Target, a discoidin domain-containing protein from Comamonadaceae (possibly a single domain of it): MAAVRLGHTERVQRYAVTSSFDQVPRDPKDWQFQGSNDGSTWTTLDTQSDQAFAKRVELKTYAIANPASYRYYRLKITANNGDDTFTDLSELGLLFSRPQ

Starting design, an antibody Fv: VH: QVQLKQSGPGLVQPSQSLSITCTVSGFSLTNHLVHWVRQSPGKGLEWLGVILNEIDTYYNTPFTSRLSINKDNSKSQVFFKMNSLQSNDTAIYYCARSNRYRPFALDYWGQGTLVTVSA VL: DILLTQSPVILSVSPGERVSFSCRASQSVFMFFHWYQQRTNGSPRLLIKYLSTLADGIPSRFSGSGSGTDFTLSINSVESEDIADYYCQQYGNNGITFGAGTKLELK

The two are predicted to dock like this:
């Protein structure tokens, strides 16, 4: 699970998941991208299944259909690409609009 | 103390190849990436590419056909090769480091290698 | 491709003044946005990472802000050692690009 805490709330319109330079089976496959304002109550903003990364350190981007403003964002990974023990990624990125 | 030291300057004839070695110290090539970036008066800073592991590379699209980056983790060396140089490839070439979790934040840079391609 | 346009090309200031560097992206970019300093005859040096985080060893007079398409690097009180070129960088779908730089010089 990867998370980002912002200095103030931001309206995230797109996010990016970058694969690590480790083995392909450790790549995220299924996840929920979530937002929160208190760090405890999370709203699912995007759900992805059966994702795969063609190369190491590949940046894949995803749109959010109904953006809203949150202080915290996370990638809750629910399955990897076959590793029994580890799930890994290089980084989670956010693209957000101007503060309101 | 993190250091990236590059092999010396070069004069290259048109259509020839450029080779630069970046020798690193103070960090491991298993947990860090070494990128190549060049700087010229006409085009400024241009990212060229990075070797990601023993097999995989990520090259900037215009350079894909003529760029080859390799490394030897045990020798702490990264090898840059670019083929078919022309006069507009004249630039200062840098190696620069990032870590695996921040792969495109280039926190330490080599001293640069001035490469001149004769007209 | 994402273009980063830095303005102005040259900033001329006196020591102690506050200065701001502008970088505008041709489209919205991710928070993978960094600033570099390059002194005469030197290599680039990472200054600000991820919009606003100071890199190791960077004095607190430097700050970064912005999001989306508009980004600002600021020095709240310029010192002579700050005379350099400053570059912005982004990473996203179309790879890595740098701005053309802004030169900071003394009046």
């Amino acid at each position: 699970m990867a998370a980002v805490r912002l200095g103030h709330t931001e309206r995230v319109q797109r996010y990016a998941v970058t694969s690590s330079f480790d083995q392909v089976p450790r790549d995220p496959k299924d996840w929920q991208f979530q937002g929160s304002n208190d760090g405890s109550t999370w709203t699912t903003l995007d759900t992805q299944s059966d994702q795969a990364f063609a190369k190491r350190v590949e940046l894949k981007t995803y749109a959010i259909a109904n953006p809203a403003s949150y202080r915290y964002y996370r990638l809750k990974i629910t399955a990897n690409n076959g590793d029994d023990t580890f799930t890994d990624l290089s980084e989670l990125g956010l693209l957000f609009s101007r503060p309101q | 103390q993190v250091q990236l030291k590059q092999s010396g300057p070069g004069l290259v004839q048109p259509s020839q190849s450029l080779s630069i070695t970046c020798t690193v110290s103070g960090f491991s090539l298993t947990n860090h990436l070494v990128h190549w970036v060049r700087q010229s008066p006409g085009k400024g800073l241009e990212w060229l590419g990075v070797i990601l592991n023993e097999i995989d590379t990520y090259y900037n699209t215009p350079f894909t056909s003529r760029l080859s980056i390799n490394k030897d983790n045990s020798k702490s060396q990264v090898f840059f090769k670019m083929n078919s140089l022309q006069s507009n490839d004249t630039a200062i070439y840098y190696c620069a480091r990032s870590n695996r979790y921040r792969p495109f934040a280039l926190d330490y840079w080599g001293q640069g290698t001035l490469v001149t391609v004769s007209a | 491709d994402i273009l980063l346009t830095q303005s102005p090309v040259i900033l001329s200031v006196s020591p102690g003044e506050r200065v701001s560097f502008s970088c505008r992206a041709s489209q919205s970019v991710f928070m993978f946005f960094h600033w570099y300093q390059q002194r005469t005859n030197g290599s680039p040096r990472l200054l600000i990472k991820y919009l606003s985080t100071l890199a190791d060893g960077i004095p607190s007079r430097f700050s970064g802000s912005g999001s989306g398409t508009d980004f600002t690097l600021s020095i709240n009180s310029v010192e002579s050692e700050d005379i350099a070129d400053y570059y912005c960088q982004q990473y996203g779908n179309n790879g890595i690009t740098f701005g053309a730089g802004t030169k900071l010089e003394l009046k």

The site spans target strands around A16, L59 and E91–F96, plus loop residues such as F21, D22 and R56. Binder residues carry VH or VL; all others belong to the target. Numbering is sequential along each chain. All structures and binding outcomes here are computed predictions, not measurements. Each step is compared with the working design, the best so far.

## Step 1: VL Y91R

VL Y91, in CDR-L3, rests against L59. What affinity change is expected with arginine? An increase, and the substitution is kept.

Arginine retains L59, hydrogen-bonds to the V57 backbone and forms a salt bridge with E91. Its long stem probably preserves packing while its charged tip adds polar partners.

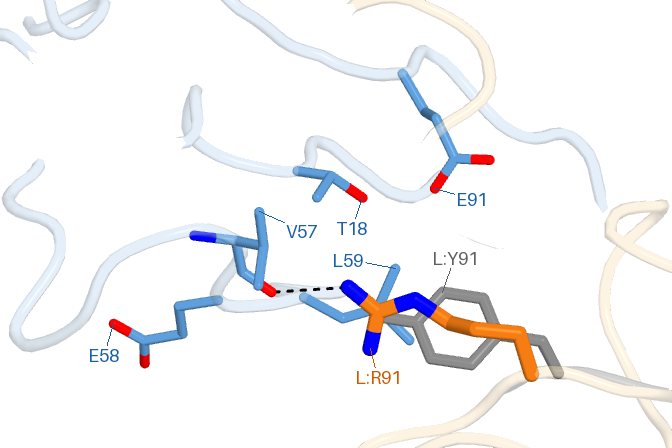
VL Y91R near V57, L59 and E91, with the old side chain gray, the new orange and target residues blue. Throughout, dashed lines are the polar contacts of just the one model drawn; the text counts only contacts that most of the models share.

## Step 2: VH H32N

VH H32, in CDR-H1, grazes F21. Would you agree that asparagine makes a better binder? The prediction is about equal, so histidine stays.

Asparagine is just as peripheral, which may explain the tie, although VH R100 loses its backbone hydrogen bond to S90.

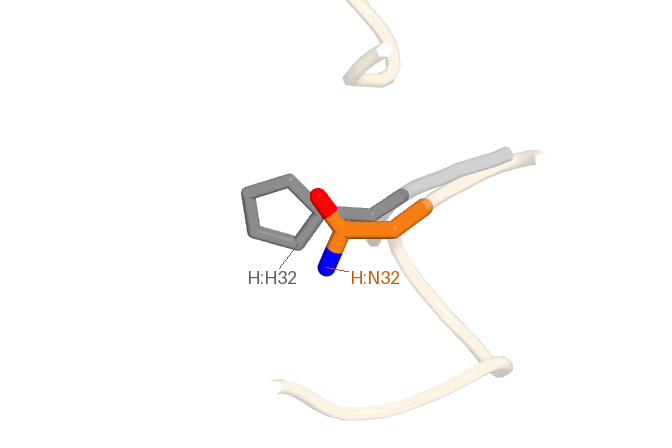
VH H32N, with no target residue close enough to draw.

## Step 3: VH V34M/L52I

VH V34 has no stable target contact, while VH L52 lies against F21, R56 and V57. Does this pair weaken or strengthen the grip? Neither, in the prediction, and it is set aside.

Methionine makes no lasting contact, and the similarly hydrophobic isoleucine keeps leucine's partners. Gains and losses elsewhere may cancel.

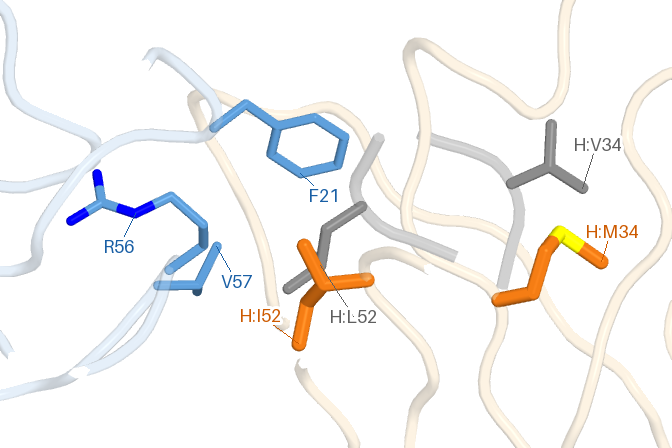
VH V34M/L52I with F21, R56 and V57.

## Step 4: VH L52V / VL Y50R

VH L52 touches F21, R56 and V57, and VL Y50 hydrogen-bonds to E91. With valine and arginine, does binding go down? No, predicted binding rises, and both are kept.

The smaller valine gives up R56. Arginine forms a salt bridge with E91 and a hydrogen bond to the L92 backbone, while VH D56 and VH Y58 gain K55. Charge pairing plausibly helps, but neither substitution is tested alone.

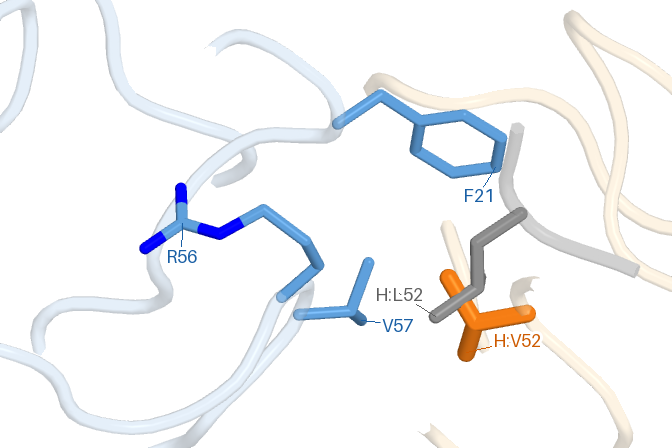
VH L52V with F21, R56 and V57.

## Step 5: VL F32I/L51I

VL F32 sits against A16, L59 and E91–G93; VL L51 brushes F96. How should two isoleucines change affinity? A large decrease is predicted, so both are discarded.

VL I32 holds only E91, and VL I51 has no stable contact. Early-branching side chains may fit this surface poorly, though the blame cannot be divided.

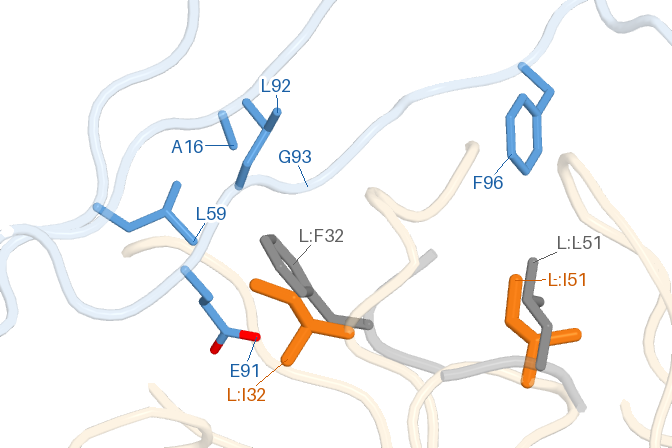
VL F32I/L51I with A16, L59, E91 and F96.

## Step 6: VH N53D / VL F30V

VH N53 just reaches R56, while VL F30 spreads across R14–A16, T61, L94 and L95. Is the variant a better binder? No, it is predicted to be far worse.

No reliable bound structure emerges, so contacts cannot explain the result. Removing a broadly packed aromatic ring is one suspect.

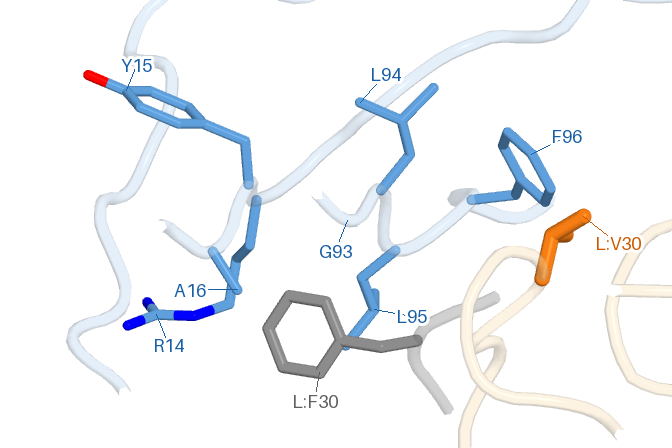
VL F30V laid onto the earlier design's pose, near R14, Y15, A16 and L95.

## Step 7: VH H32S / VL V29I

VH H32 skims F21, and VL V29 skims L94–F96. Do serine and isoleucine loosen or tighten the grip? The modelled grip is essentially unchanged, and neither is kept.

Both new residues stay at the margin, where side-chain size seems to matter little.

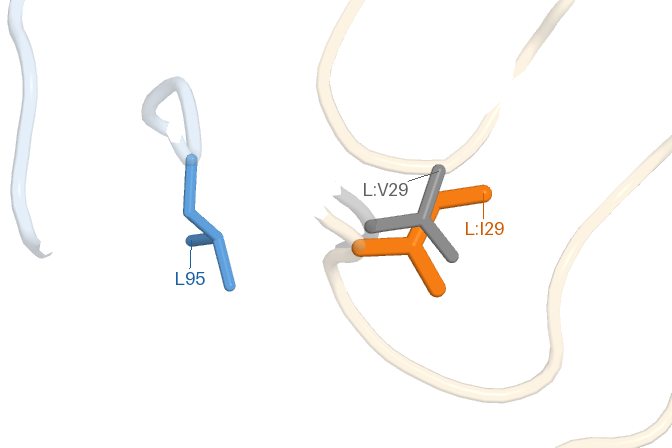
VL V29I beside L95.

## Step 8: VL S28G

VL S28 leans on L95. If its side chain is removed, does binding drop? No, predicted binding holds steady, and serine stays.

Glycine hardly reaches L95, suggesting that this small contact contributes little.

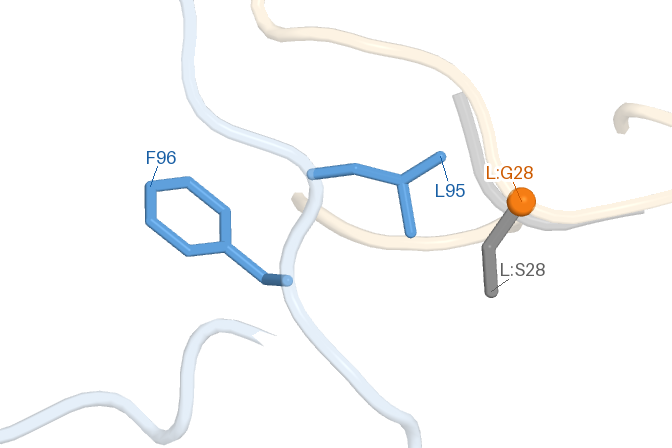
VL S28G with L95 and F96.

## Step 9: VH T30V/F104L

VH T30 lightly contacts F21, as VH F104 does V57. What is the expected affinity change? A large decrease.

Neither replacement holds a target contact. VH V52 also loses V57, and VH D56 loses K55 and its hydrogen bond to the R56 backbone. One or both original residues may support the binding loops indirectly.

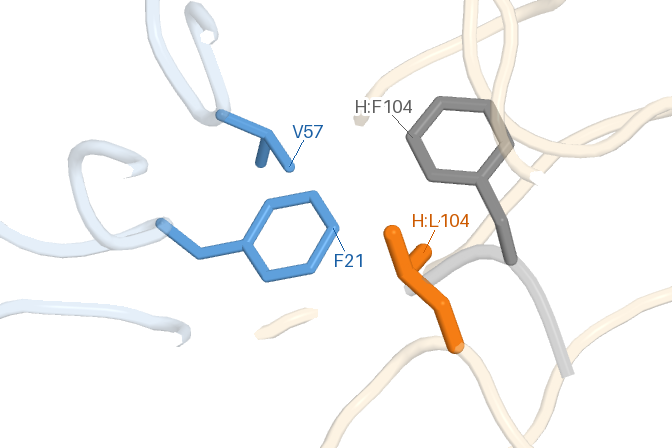
VH F104L with F21 and V57.

## Step 10: VL F32M/N93D

VL F32 contacts A16, L59 and E91–G93, while VL N93 grazes L59 and T61. Would you call this variant a better binder? The prediction does, and both substitutions join the working design.

Methionine keeps only E91 and G93. Aspartate forms a salt bridge with R14 and both touches and hydrogen-bonds to T61. These polar gains may outweigh the reduced packing, though neither substitution is isolated.

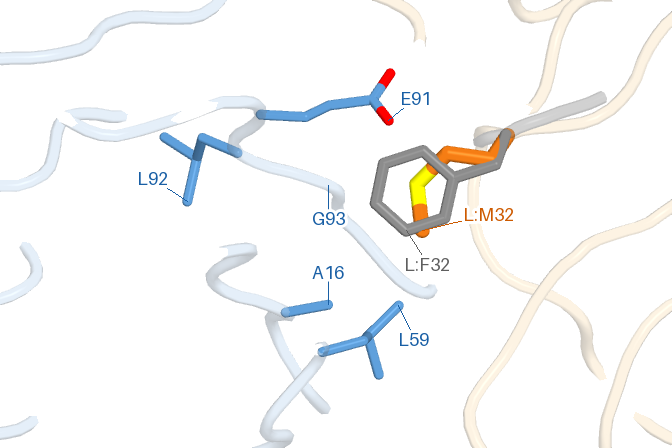
VL F32M with A16, L59, E91 and G93.

## Step 11: VH Y101K/R102N

In CDR-H3, VH Y101 brushes L89–E91 and VH R102 forms a salt bridge with E91. Is the grip weakened or strengthened? Neither, by prediction, so the pair is dropped.

Lysine remains marginal and asparagine loses contact. E91 also loses its salt bridge with VL R50 but gains one with VL R91, so nearby arginines may cover for one another.

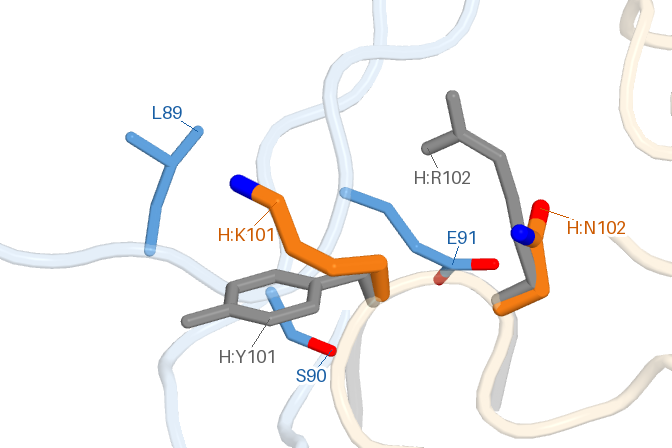
VH Y101K/R102N with L89, S90 and E91.

## Step 12: VH D56N / VL F30Y

VH D56 touches K55 and R56, hydrogen-bonding to the latter's backbone. VL F30 covers R14–A16, T61, L94 and L95. Does binding fall with these substitutions? Yes, predicted binding falls steeply.

Asparagine retains only packing against R56. Tyrosine shifts to L6, L94 and F96, with a backbone hydrogen bond to L94. Its hydroxyl may not suit the original seat, and losing the negative charge near K55 may also cost.

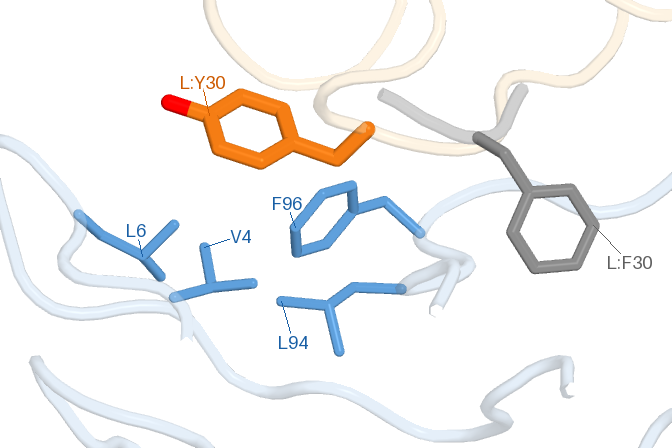
VL F30Y near V4, L6, L94 and F96, with the old binder laid onto the new pose.

## Step 13: VH L33Q / VL G92H

VH L33 rests on F21, and VL G92 just reaches L59. Which way should affinity move? It is predicted to decrease.

Glutamine still meets F21, histidine finds no stable partner, and VL D93 loses R14 and T61. Replacing glycine may distort CDR-L3, and polar glutamine may suit F21 less well.

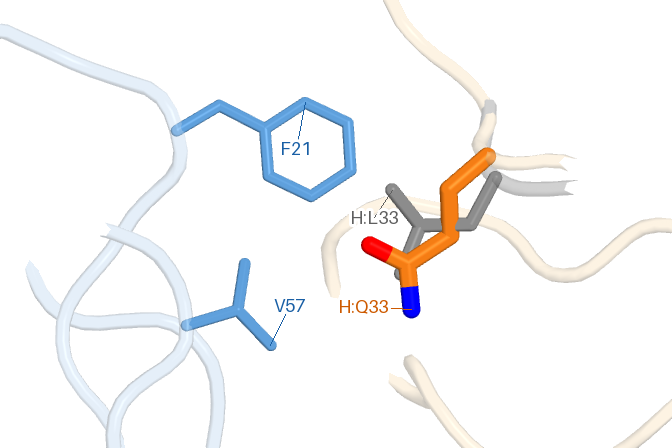
VH L33Q with F21 and V57.

## Step 14: VH V52L/D56F

VH V52 touches V57; VH D56 engages K55 and R56. Is this pair an improvement? No, computed binding is far worse.

Leucine regains F21 and R56, but phenylalanine touches only R56. VH Y58 loses K55 and its hydrogen bonds to the R56 and V57 backbone. Since earlier working designs accommodate leucine, the bulky, uncharged phenylalanine is the likelier cause.

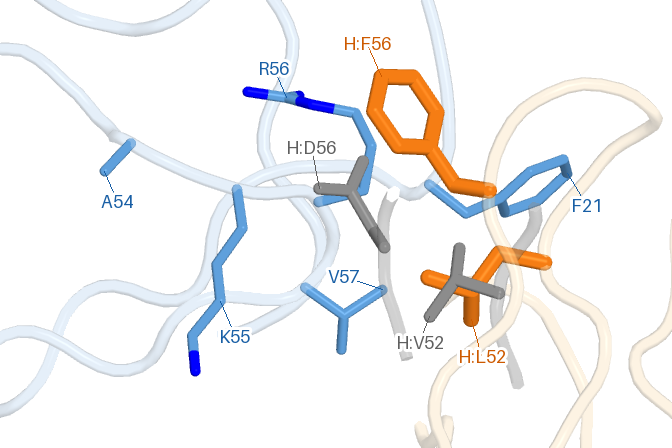
VH V52L/D56F with F21, K55, R56 and V57.

## Step 15: VH Y58R/F104W

VH Y58 lies against K55 and V57 and hydrogen-bonds to the R56–E58 backbone; VH F104 grazes V57. Does the pair strengthen or weaken the grip? It weakens the predicted grip.

Tryptophan settles against V57. Arginine loses the E58 bond and places positive charge beside K55, so repulsion may contribute.

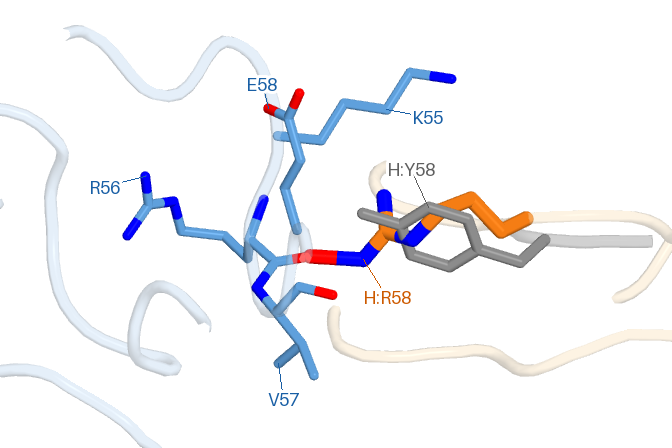
VH Y58R with K55, R56, V57 and E58.

## Step 16: VH R100S / VL D93N

VH R100 touches F21, pairs with D22 and makes a backbone hydrogen bond to S90. VL D93 engages R14 and T61. If both become neutral, does binding go down? Yes, a large drop is predicted.

Serine keeps F21 and S90 but loses D22, and asparagine only brushes L59 and T61. The missing salt bridges probably matter, in unknown proportions.

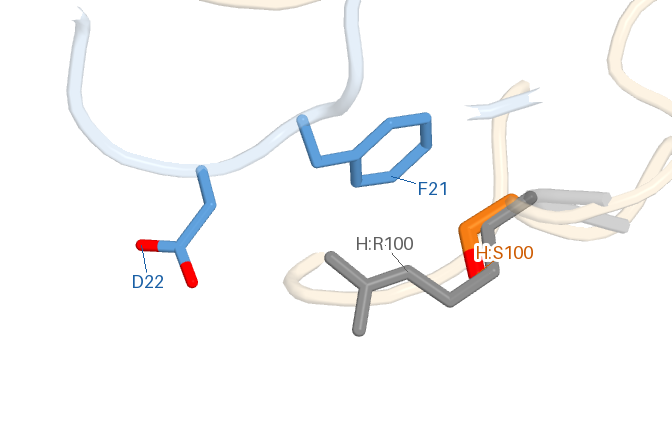
VH R100S with F21 and D22.

## Step 17: VH L33D / VL R50K

VH L33 contacts F21, while VL R50 pairs with E91 and hydrogen-bonds to the L92 backbone. What affinity change is expected? A large decrease, so the working design stands.

The variant cannot be placed reliably, leaving any reason tentative. Aspartate may be unwelcome against hydrophobic F21, and lysine may not reproduce arginine's hydrogen bonding.

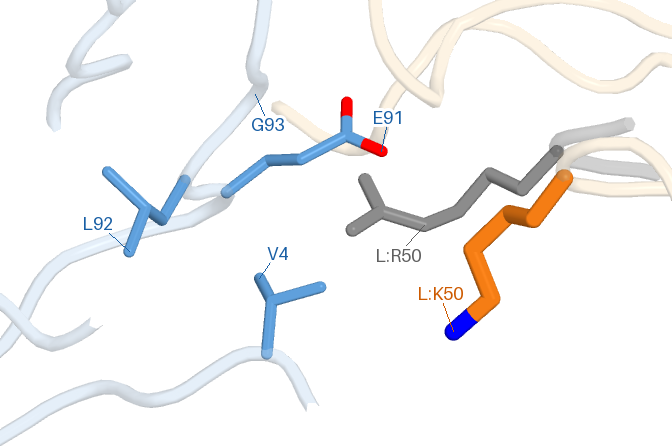
VL R50K laid onto the earlier design's pose, near E91, L92 and G93.

## The final design

The best design comes from step 10: VH: QVQLKQSGPGLVQPSQSLSITCTVSGFSLTNHLVHWVRQSPGKGLEWLGVIVNEIDTYYNTPFTSRLSINKDNSKSQVFFKMNSLQSNDTAIYYCARSNRYRPFALDYWGQGTLVTVSA VL: DILLTQSPVILSVSPGERVSFSCRASQSVFMMFHWYQQRTNGSPRLLIKRLSTLADGIPSRFSGSGSGTDFTLSINSVESEDIADYYCQQRGDNGITFGAGTKLELK

It carries VH L52V and VL F32M/Y50R/Y91R/N93D. It is predicted to bind far better than the start, with a confidently modelled interface.

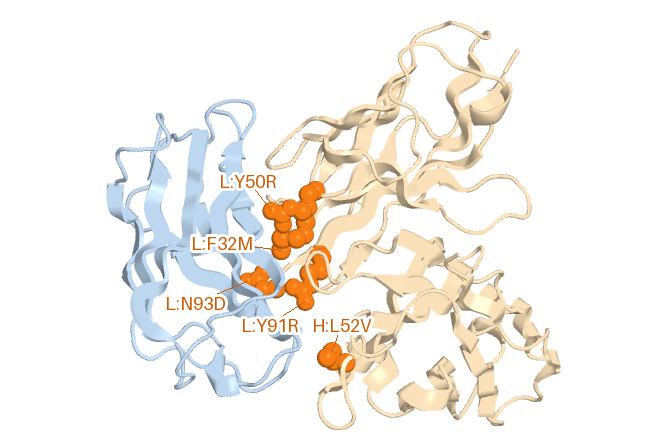
The final complex, with the target pale blue, the binder pale orange and side chains that differ from the start as orange spheres.

## What this target wants

The predictions favor complementary charges: arginine at VH 100 for D22, aspartate at VL 93 for R14 and T61, and arginines around E91. In the final structure, VL R50 and the apparently replaceable VH R102 pair with E91, while VL R91 rests on L59.

They also favor hydrophobic packing, with VL F30 across R14–A16 and L95, VL M31 and VL M32 along E91–F96, VH L33 on F21, and VH V52 and VH P103 on V57. VH D56 and VH Y58 supply hydrogen bonds to the backbone around R56.

VH 32, VL 28 and VL 29 tolerate the substitutions tried. The warnings all come from paired substitutions, so each is provisional. The predictions discourage replacing VL F30 or VH D56, removing the charges facing D22 and R14, and putting polar residues at VH 33 or positive charge beside K55. They also caution against isoleucine at VL 32, shrinking VH F104 or enlarging VL G92, even though the last two hardly touch the target.